Mutating a nanobody against a bacterial zinc-binding protein

An isoleucine on a β-strand, not far from several aspartate-bearing loops, marked the site where a nanobody was modelled against a bacterial zinc-binding protein. All structures and binding effects described here were computed, and none was measured.

Target sequence: MPDEKNACACNGGVTLIFPCSGAADVGEISDRAARVMAARGQGKMFCLAGIGGNISGMIASARGADQVLVIDGCGVDCAKKTMEERGIDDYIHLRVTDLGMEKSKSPATQERIDSVAQKGKELLSN

Starting nanobody: QVQLVETGGGLVQPGGSLRLSCTASGFTSSTRFRTWYRQAPGKQRELVAVITGKKGRTNYTDSVRGRFTISRDNTKNMVYLQMNSLKPEDTAVYYCNVNSSSSWGQGTQVTVSS

Backbone model:
Amino acid sequence: MPDEKNACACNGGVTLIFPCSGAADVGEISDRAARVMAARGQGKMFCLAGIGGNISGMIASARGADQVLVIDGCGVDCAKKTMEERGIDDYIHLRVTDLGMEKSKSPATQERIDSVAQKGKELLSN
Amino acid sequence: QVQLVETGGGLVQPGGSLRLSCTASGFTSSTRFRTWYRQAPGKQRELVAVITGKKGRTNYTDSVRGRFTISRDNTKNMVYLQMNSLKPEDTAVYYCNVNSSSSWGQGTQVTVSS
């Protein structure tokens, strides 16, 4: 059974999760899915605002992570673009609207949140 | 706009092997993320394999683990799927994808039957 929590960076890489956390329903889904994944030990939710605000320690953490998952709500791709603006381009990208959800027509039900969290898990290695 | 072309499918006997290739064009992202999916008739498209990260970490759906191997050549924007010990349940159209794009190629048909 894989270890769901990885607290020690000295023994391997870490998985960081950056949701867009936008105002729309699909942005809320991205945020809550990241929190579900973190609670399940599938990665550590990180602060996208720290990347956008050019906080050097957070940028270094994102570049040093073994895996980075970026979750956008919709095709505006705010989280993706925020990462790329700071030179972070080695990540897995998941867009909520690519999973059959539609902006303004997909209230953030637990079922939808769990489905996005499950997809995020499937895209991560080990 | 990303265009994806899958090749290498065909008809093969159970126990046989095939190697699929995927060429991506119009791709401007430097991400190393690559996937293979498959869709059997009447079923939803399912993830088969993923390769990601600087070191090329891989993951596979349980039904293909140990039989399929994903690999990539980032200098040519190519991704491959080596499929060994093929079974009838592997029959599907296989699709590659990059960076979770909503764009899909035509896929390549893999048929495993005696």

Numbering ran sequentially along each chain, without an antibody scheme. Initially, nanobody Phe33 and Thr52 rested against that isoleucine, target Ile92. Nanobody Ser30 hydrogen-bonded to target Asp89, Arg57 paired with target Asp66, and Asn59 bound the backbone of target Leu124. Each mutant was made from the best nanobody so far, called the parent sequence.

The first mutant, F33Y/S100N, altered Phe33 in CDR1, which lay against target Ile92, and Ser100 in CDR3, which grazed target His93. Predicted binding was roughly preserved, and the parent sequence stayed. The mutant could not be placed reliably, so neither new side chain could be assigned contacts.

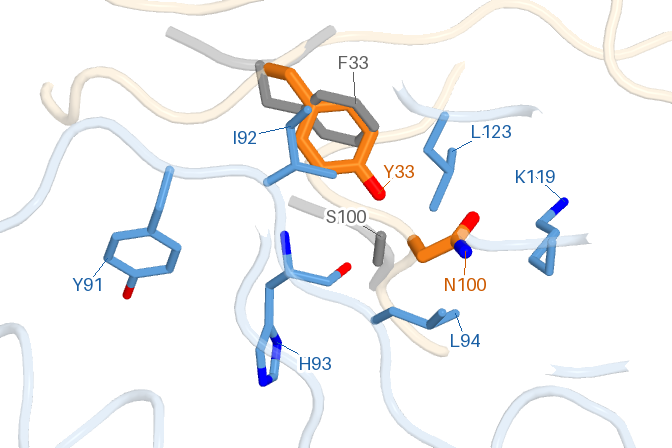
F33Y/S100N overlaid on the parent pose near target Ile92 and His93, with old side chains gray, new ones orange and target residues blue. The close-ups each come from a single predicted structure, whose polar contacts are dashed; the text follows the consensus of the predictions, so the two can differ.

S100R put a long cation in place of the serine beside target His93. For this variant, the predicted affinity declined, and it was dropped. Its pose was uncertain, but arginine may have been too large for the position.

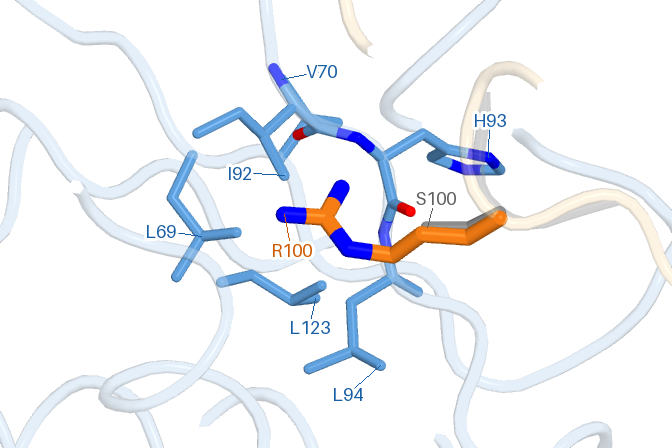
S100R overlaid on the parent pose near target Ile92, His93 and Leu94.

T52Q/R57Y/N59S changed the CDR2 residues touching target Ile92, Asp66 and Leu124, respectively. Compared with the parent sequence, it showed a loss of predicted affinity and was discarded. No dependable pose emerged. Tyrosine could not reproduce the arginine's salt bridge, although any of the mutations might have been responsible.

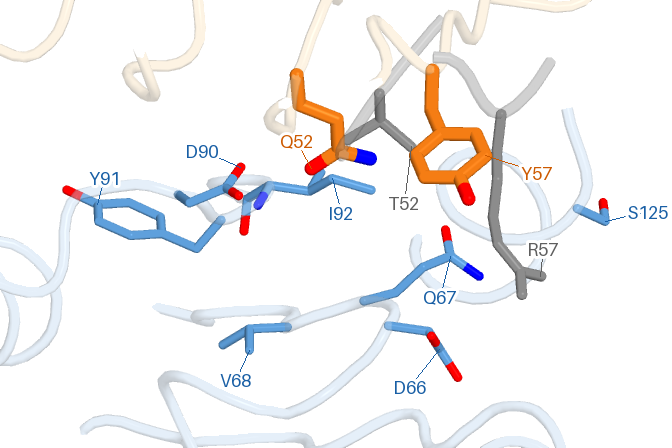
T52Q and R57Y with target Asp66, Gln67 and Ile92.

T52L replaced the threonine against target Ile92 with a larger, wholly nonpolar residue. Its computed binding was inferior, so Thr52 remained. The model settled on no clear pose. Since the glutamine-containing mutant had also fared poorly, space here may have been limited.

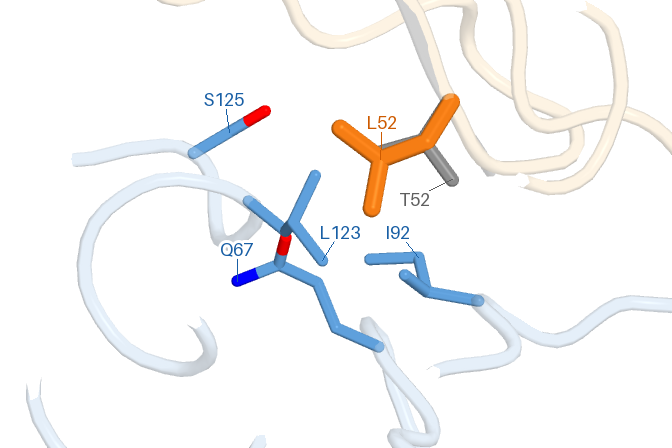
T52L overlaid on the parent pose near target Gln67, Ile92 and Leu123.

F33Y/R57Q/S102Y altered the ring on target Ile92, the arginine paired with target Asp66, and a CDR3 serine that brushed target Arg95. This variant was predicted to bind more weakly and was set aside. Its placement was unreliable, and losing the charge at position 57 was only one possible cause.

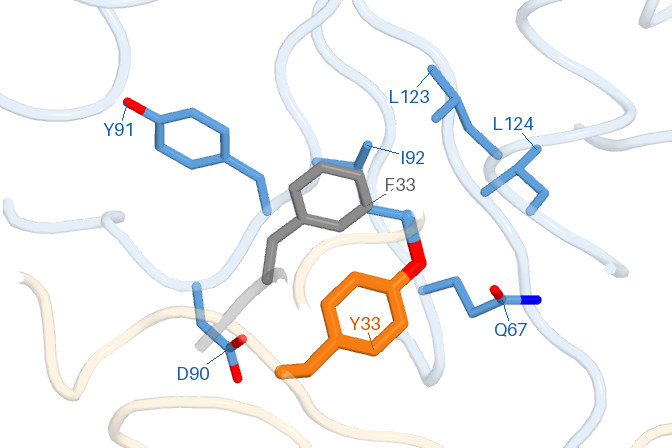
F33Y with target Tyr91, Ile92 and Leu123.

R32Y replaced a CDR1 arginine that had no consistent partner on the target. Predicted binding was diminished, and the mutation was rejected. With no trustworthy pose, contacts offered no explanation, though removing a positive charge near an acidic loop may have been unfavorable.

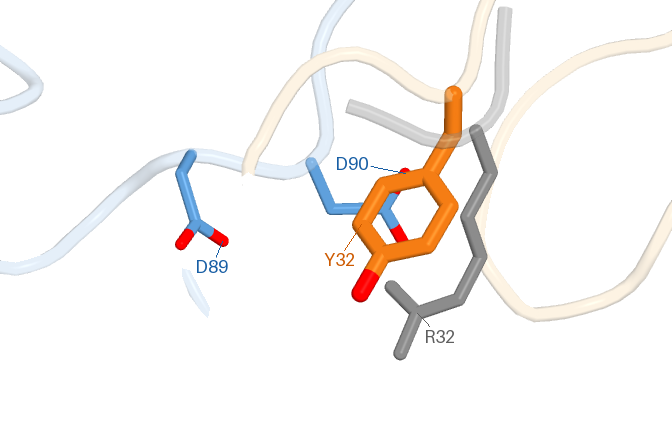
R32Y overlaid on the parent pose near target Asp89 and Asp90.

T31S/S100N changed Thr31 in CDR1, which lightly touched target Asp89 and Tyr91, and Ser100 beside target His93. The predicted affinity improved, and this mutant became the parent sequence. Ser31 kept the same faint contacts, whereas Asn100 lay against His93, hydrogen-bonded to it, and reached target Arg95 through a backbone hydrogen bond. An amide suited this polar stretch of strand, but S100N was never tested alone and had brought no gain alongside F33Y.

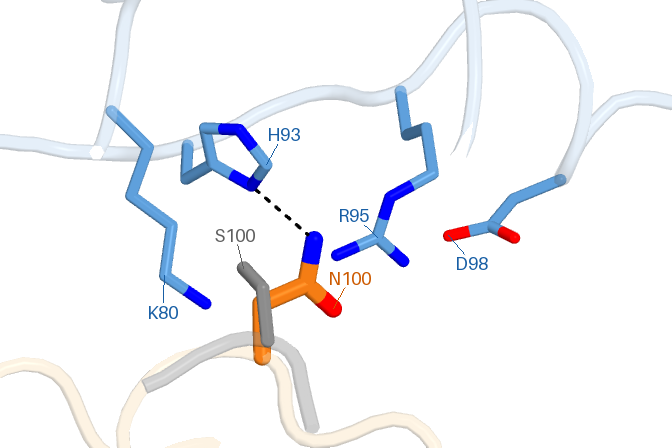
S100N with target Lys80, His93, Arg95 and Asp98, with the old nanobody overlaid on the new pose.

R32K kept the charge of an arginine that now just reached target Asp89. The nanobody showed a gain in predicted affinity, and the mutation was carried forward. Lys32 formed a salt bridge with Glu84 on a target helix, and the pose shifted. Nanobody Ser31 took over from Ser30 in bonding to target Asp89, Lys54 settled against target Asp90, and Lys55 bound the backbone of target Ala65. The benefit probably reflected this wider reseating as well as the new ion pair.

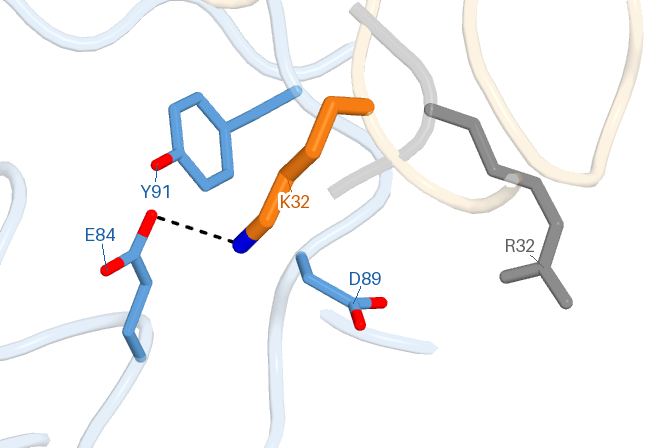
R32K with target Glu84, Asp89 and Tyr91.

F33Y alone added a hydroxyl to the ring that by then touched target Ile92 and His93. Its modelled binding was inferior to that of the parent sequence, which was retained. Tyr33 additionally contacted target Tyr91 and hydrogen-bonded to the His93 backbone. Elsewhere, nanobody Ser29 and Lys54 gained hydrogen bonds, while Lys55 traded its bonds to target Ala65 and Asp90 for a salt bridge with Asp66. These contacts did not readily explain the decline.

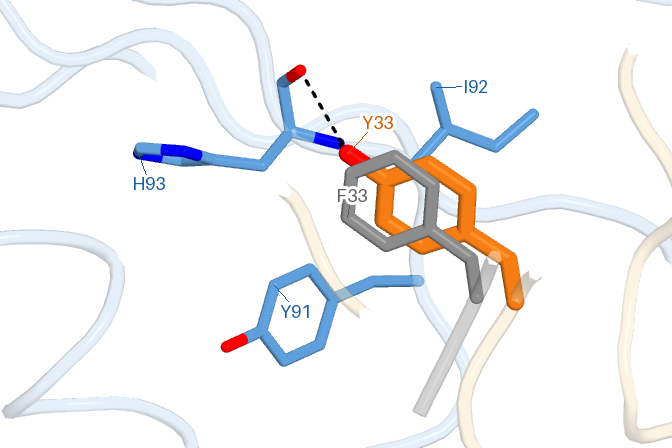
F33Y with target Tyr91, Ile92 and His93.

N59V removed an amide that hydrogen-bonded to the backbone of target Glu122 and Leu124 and rested against Leu124 and Ser125. The variant was predicted to bind far more weakly and was discarded. It had no reliable pose. A valine side chain cannot form hydrogen bonds, which probably left this end of the target without an anchor.

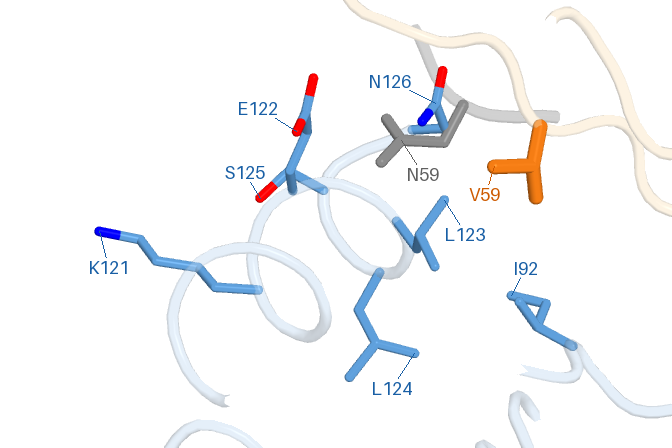
N59V with target Glu122, Leu123, Leu124 and Ser125.

N100I substituted a branched hydrocarbon for the asparagine bonded to target His93 and Arg95. Predicted binding was greatly diminished, so Asn100 stayed. The complex could no longer be modelled with confidence. Together with the serine and arginine results, this suggested a preference for a compact polar group long enough to bond to His93.

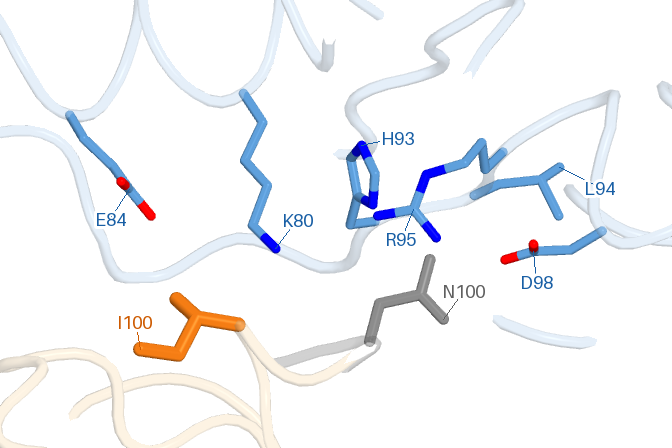
N100I overlaid on the parent pose near target His93, Leu94 and Arg95.

N59F placed an aromatic ring where asparagine bound the backbone of target Glu122 and Leu124. The predicted affinity fell steeply, and the mutant was dropped. Again no pose was dependable. Small and large nonpolar replacements had now fared alike, pointing to lost hydrogen bonding more than to size.

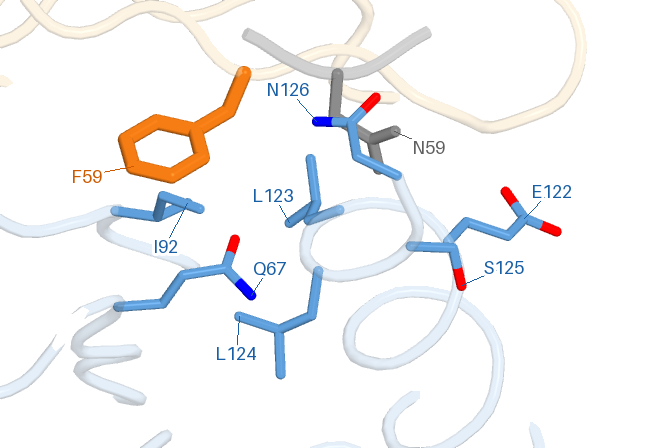
N59F with target Glu122, Leu123, Leu124 and Ser125.

G53S added a side chain to a CDR2 glycine whose backbone hydrogen-bonded to target Asp90. Relative to the parent sequence, it lost predicted affinity and was not kept. Ser53 made its own hydrogen bond to Asp90, but the backbone bond from nanobody Lys55 to that residue disappeared. Glycine may have allowed a loop shape that serine disturbed.

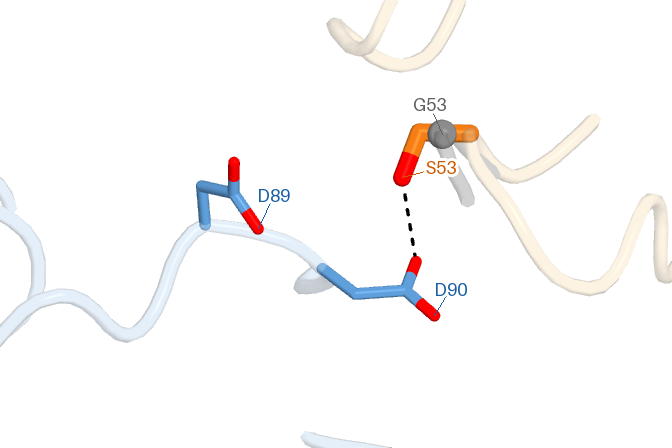
G53S with target Asp89 and Asp90.

V50L lengthened a CDR2 side chain that touched target Ile92. Its computed binding was superior, and it became the parent sequence. Leu50 had the same partner, so no new contact accounted for the gain. The extra carbon may simply have filled the space beside the isoleucine more completely.

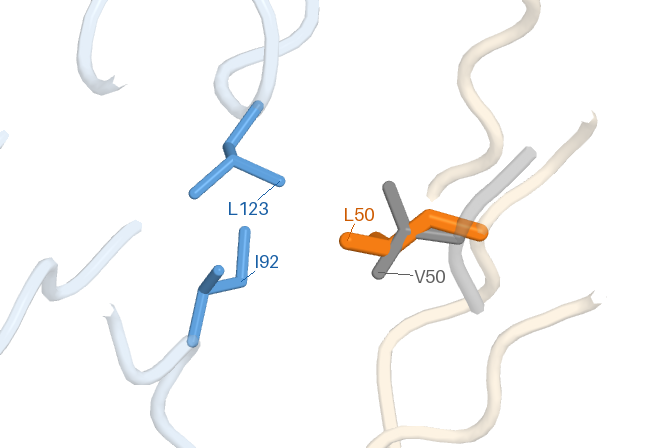
V50L with target Ile92 and Leu123.

K54R/R57Q altered Lys54, which lay against target Asp90 and bonded to it through the backbone, and Arg57, which paired with target Asp66, touched Gln67 and hydrogen-bonded to Ser125. The variant was predicted to bind more weakly and was rejected. Arg54 preserved the lysine's contacts, whereas Gln57 made only a hydrogen bond to the Asp66 backbone. Nanobody Phe33 and Asn99 gained contacts with target Tyr91, and Asn59 lost touch with Ser125. The missing salt bridge was a likely cause, although R57Q was not isolated.

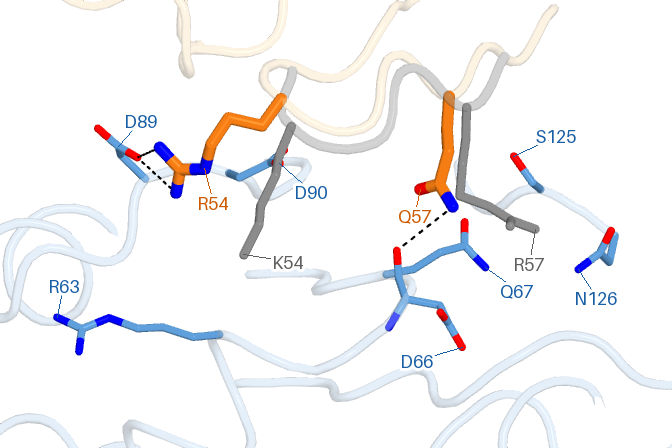
K54R/R57Q with target Asp66, Gln67, Asp90 and Ser125.

F33Y/G56R/S102Y changed the ring on target Ile92 and His93, together with Gly56 in CDR2 and Ser102 in CDR3, neither of which had a steady partner. Predicted binding was enhanced, and all three mutations were kept. Tyr33 again reached target Tyr91 and the His93 backbone, Arg56 found no lasting contact, and Tyr102 lay against target Gly75 and Arg95, hydrogen-bonding to the latter. Nanobody Asn99 engaged target Tyr91, and Ser31 exchanged its bond to Asp89 for contact with Asp90. Nanobody Lys32 lost its salt bridge to target Glu84, and Gly53 its bond to Asp90. The added surface of Tyr102 plausibly helped, but no mutation could be credited alone, and both tyrosines had appeared in an earlier, weaker mutant.

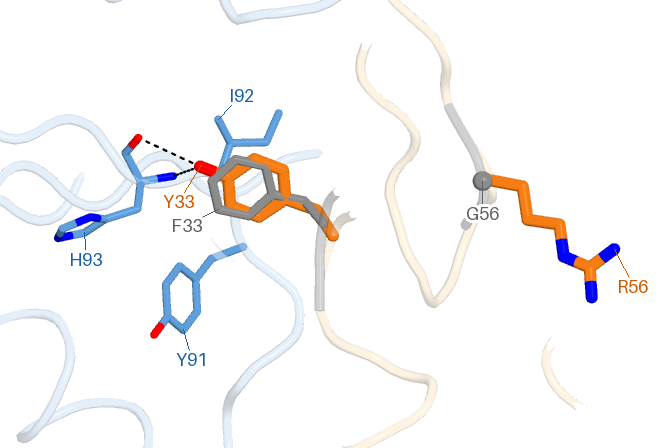
F33Y and G56R with target Tyr91, Ile92 and His93.

This mutant was the best overall. It carried T31S/R32K/F33Y/V50L/G56R/S100N/S102Y, had a confidently modelled interface, and was predicted to bind far better than the starting nanobody.

Final nanobody: QVQLVETGGGLVQPGGSLRLSCTASGFTSSSKYRTWYRQAPGKQRELVALITGKKRRTNYTDSVRGRFTISRDNTKNMVYLQMNSLKPEDTAVYYCNVNNSYSWGQGTQVTVSS

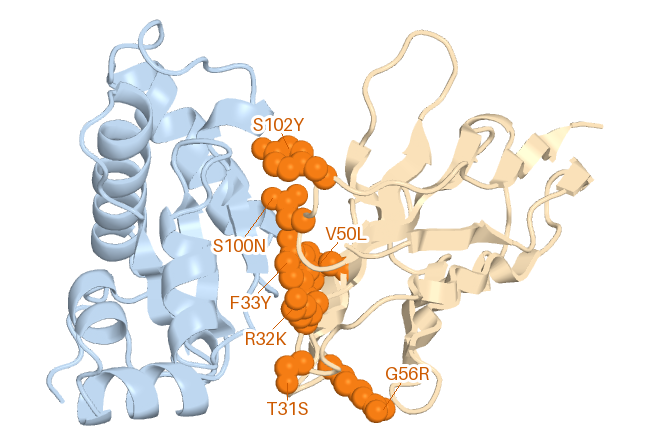
The final complex, with the target pale blue, the nanobody pale orange and side chains that differ from the start as orange spheres.

The predictions favored a nonpolar center surrounded by polar anchors. Target Ile92 was best covered by an aromatic ring at nanobody position 33, threonine at 52 and leucine at 50, which finally also touched target Leu123. Asparagine was favored at 59, for the backbone of target Glu122 to Leu124, and at 100, for target His93. Arginine at 57 suited target Asp66, while lysine at 32 and glycine at 53 suited the acidic region around target Asp89 and Asp90. Nanobody Asn99 held target Lys80, Glu84 and Tyr91, and Tyr102 covered target Arg95, although tyrosines at 33 and 102 were favored only together with Arg56. The changes to avoid, by these predictions, were above all nonpolar residues at 59 or 100, followed by arginine at 100, tyrosine at 32, serine at 53, larger residues at 52 and, less certainly, loss of the charge at 57.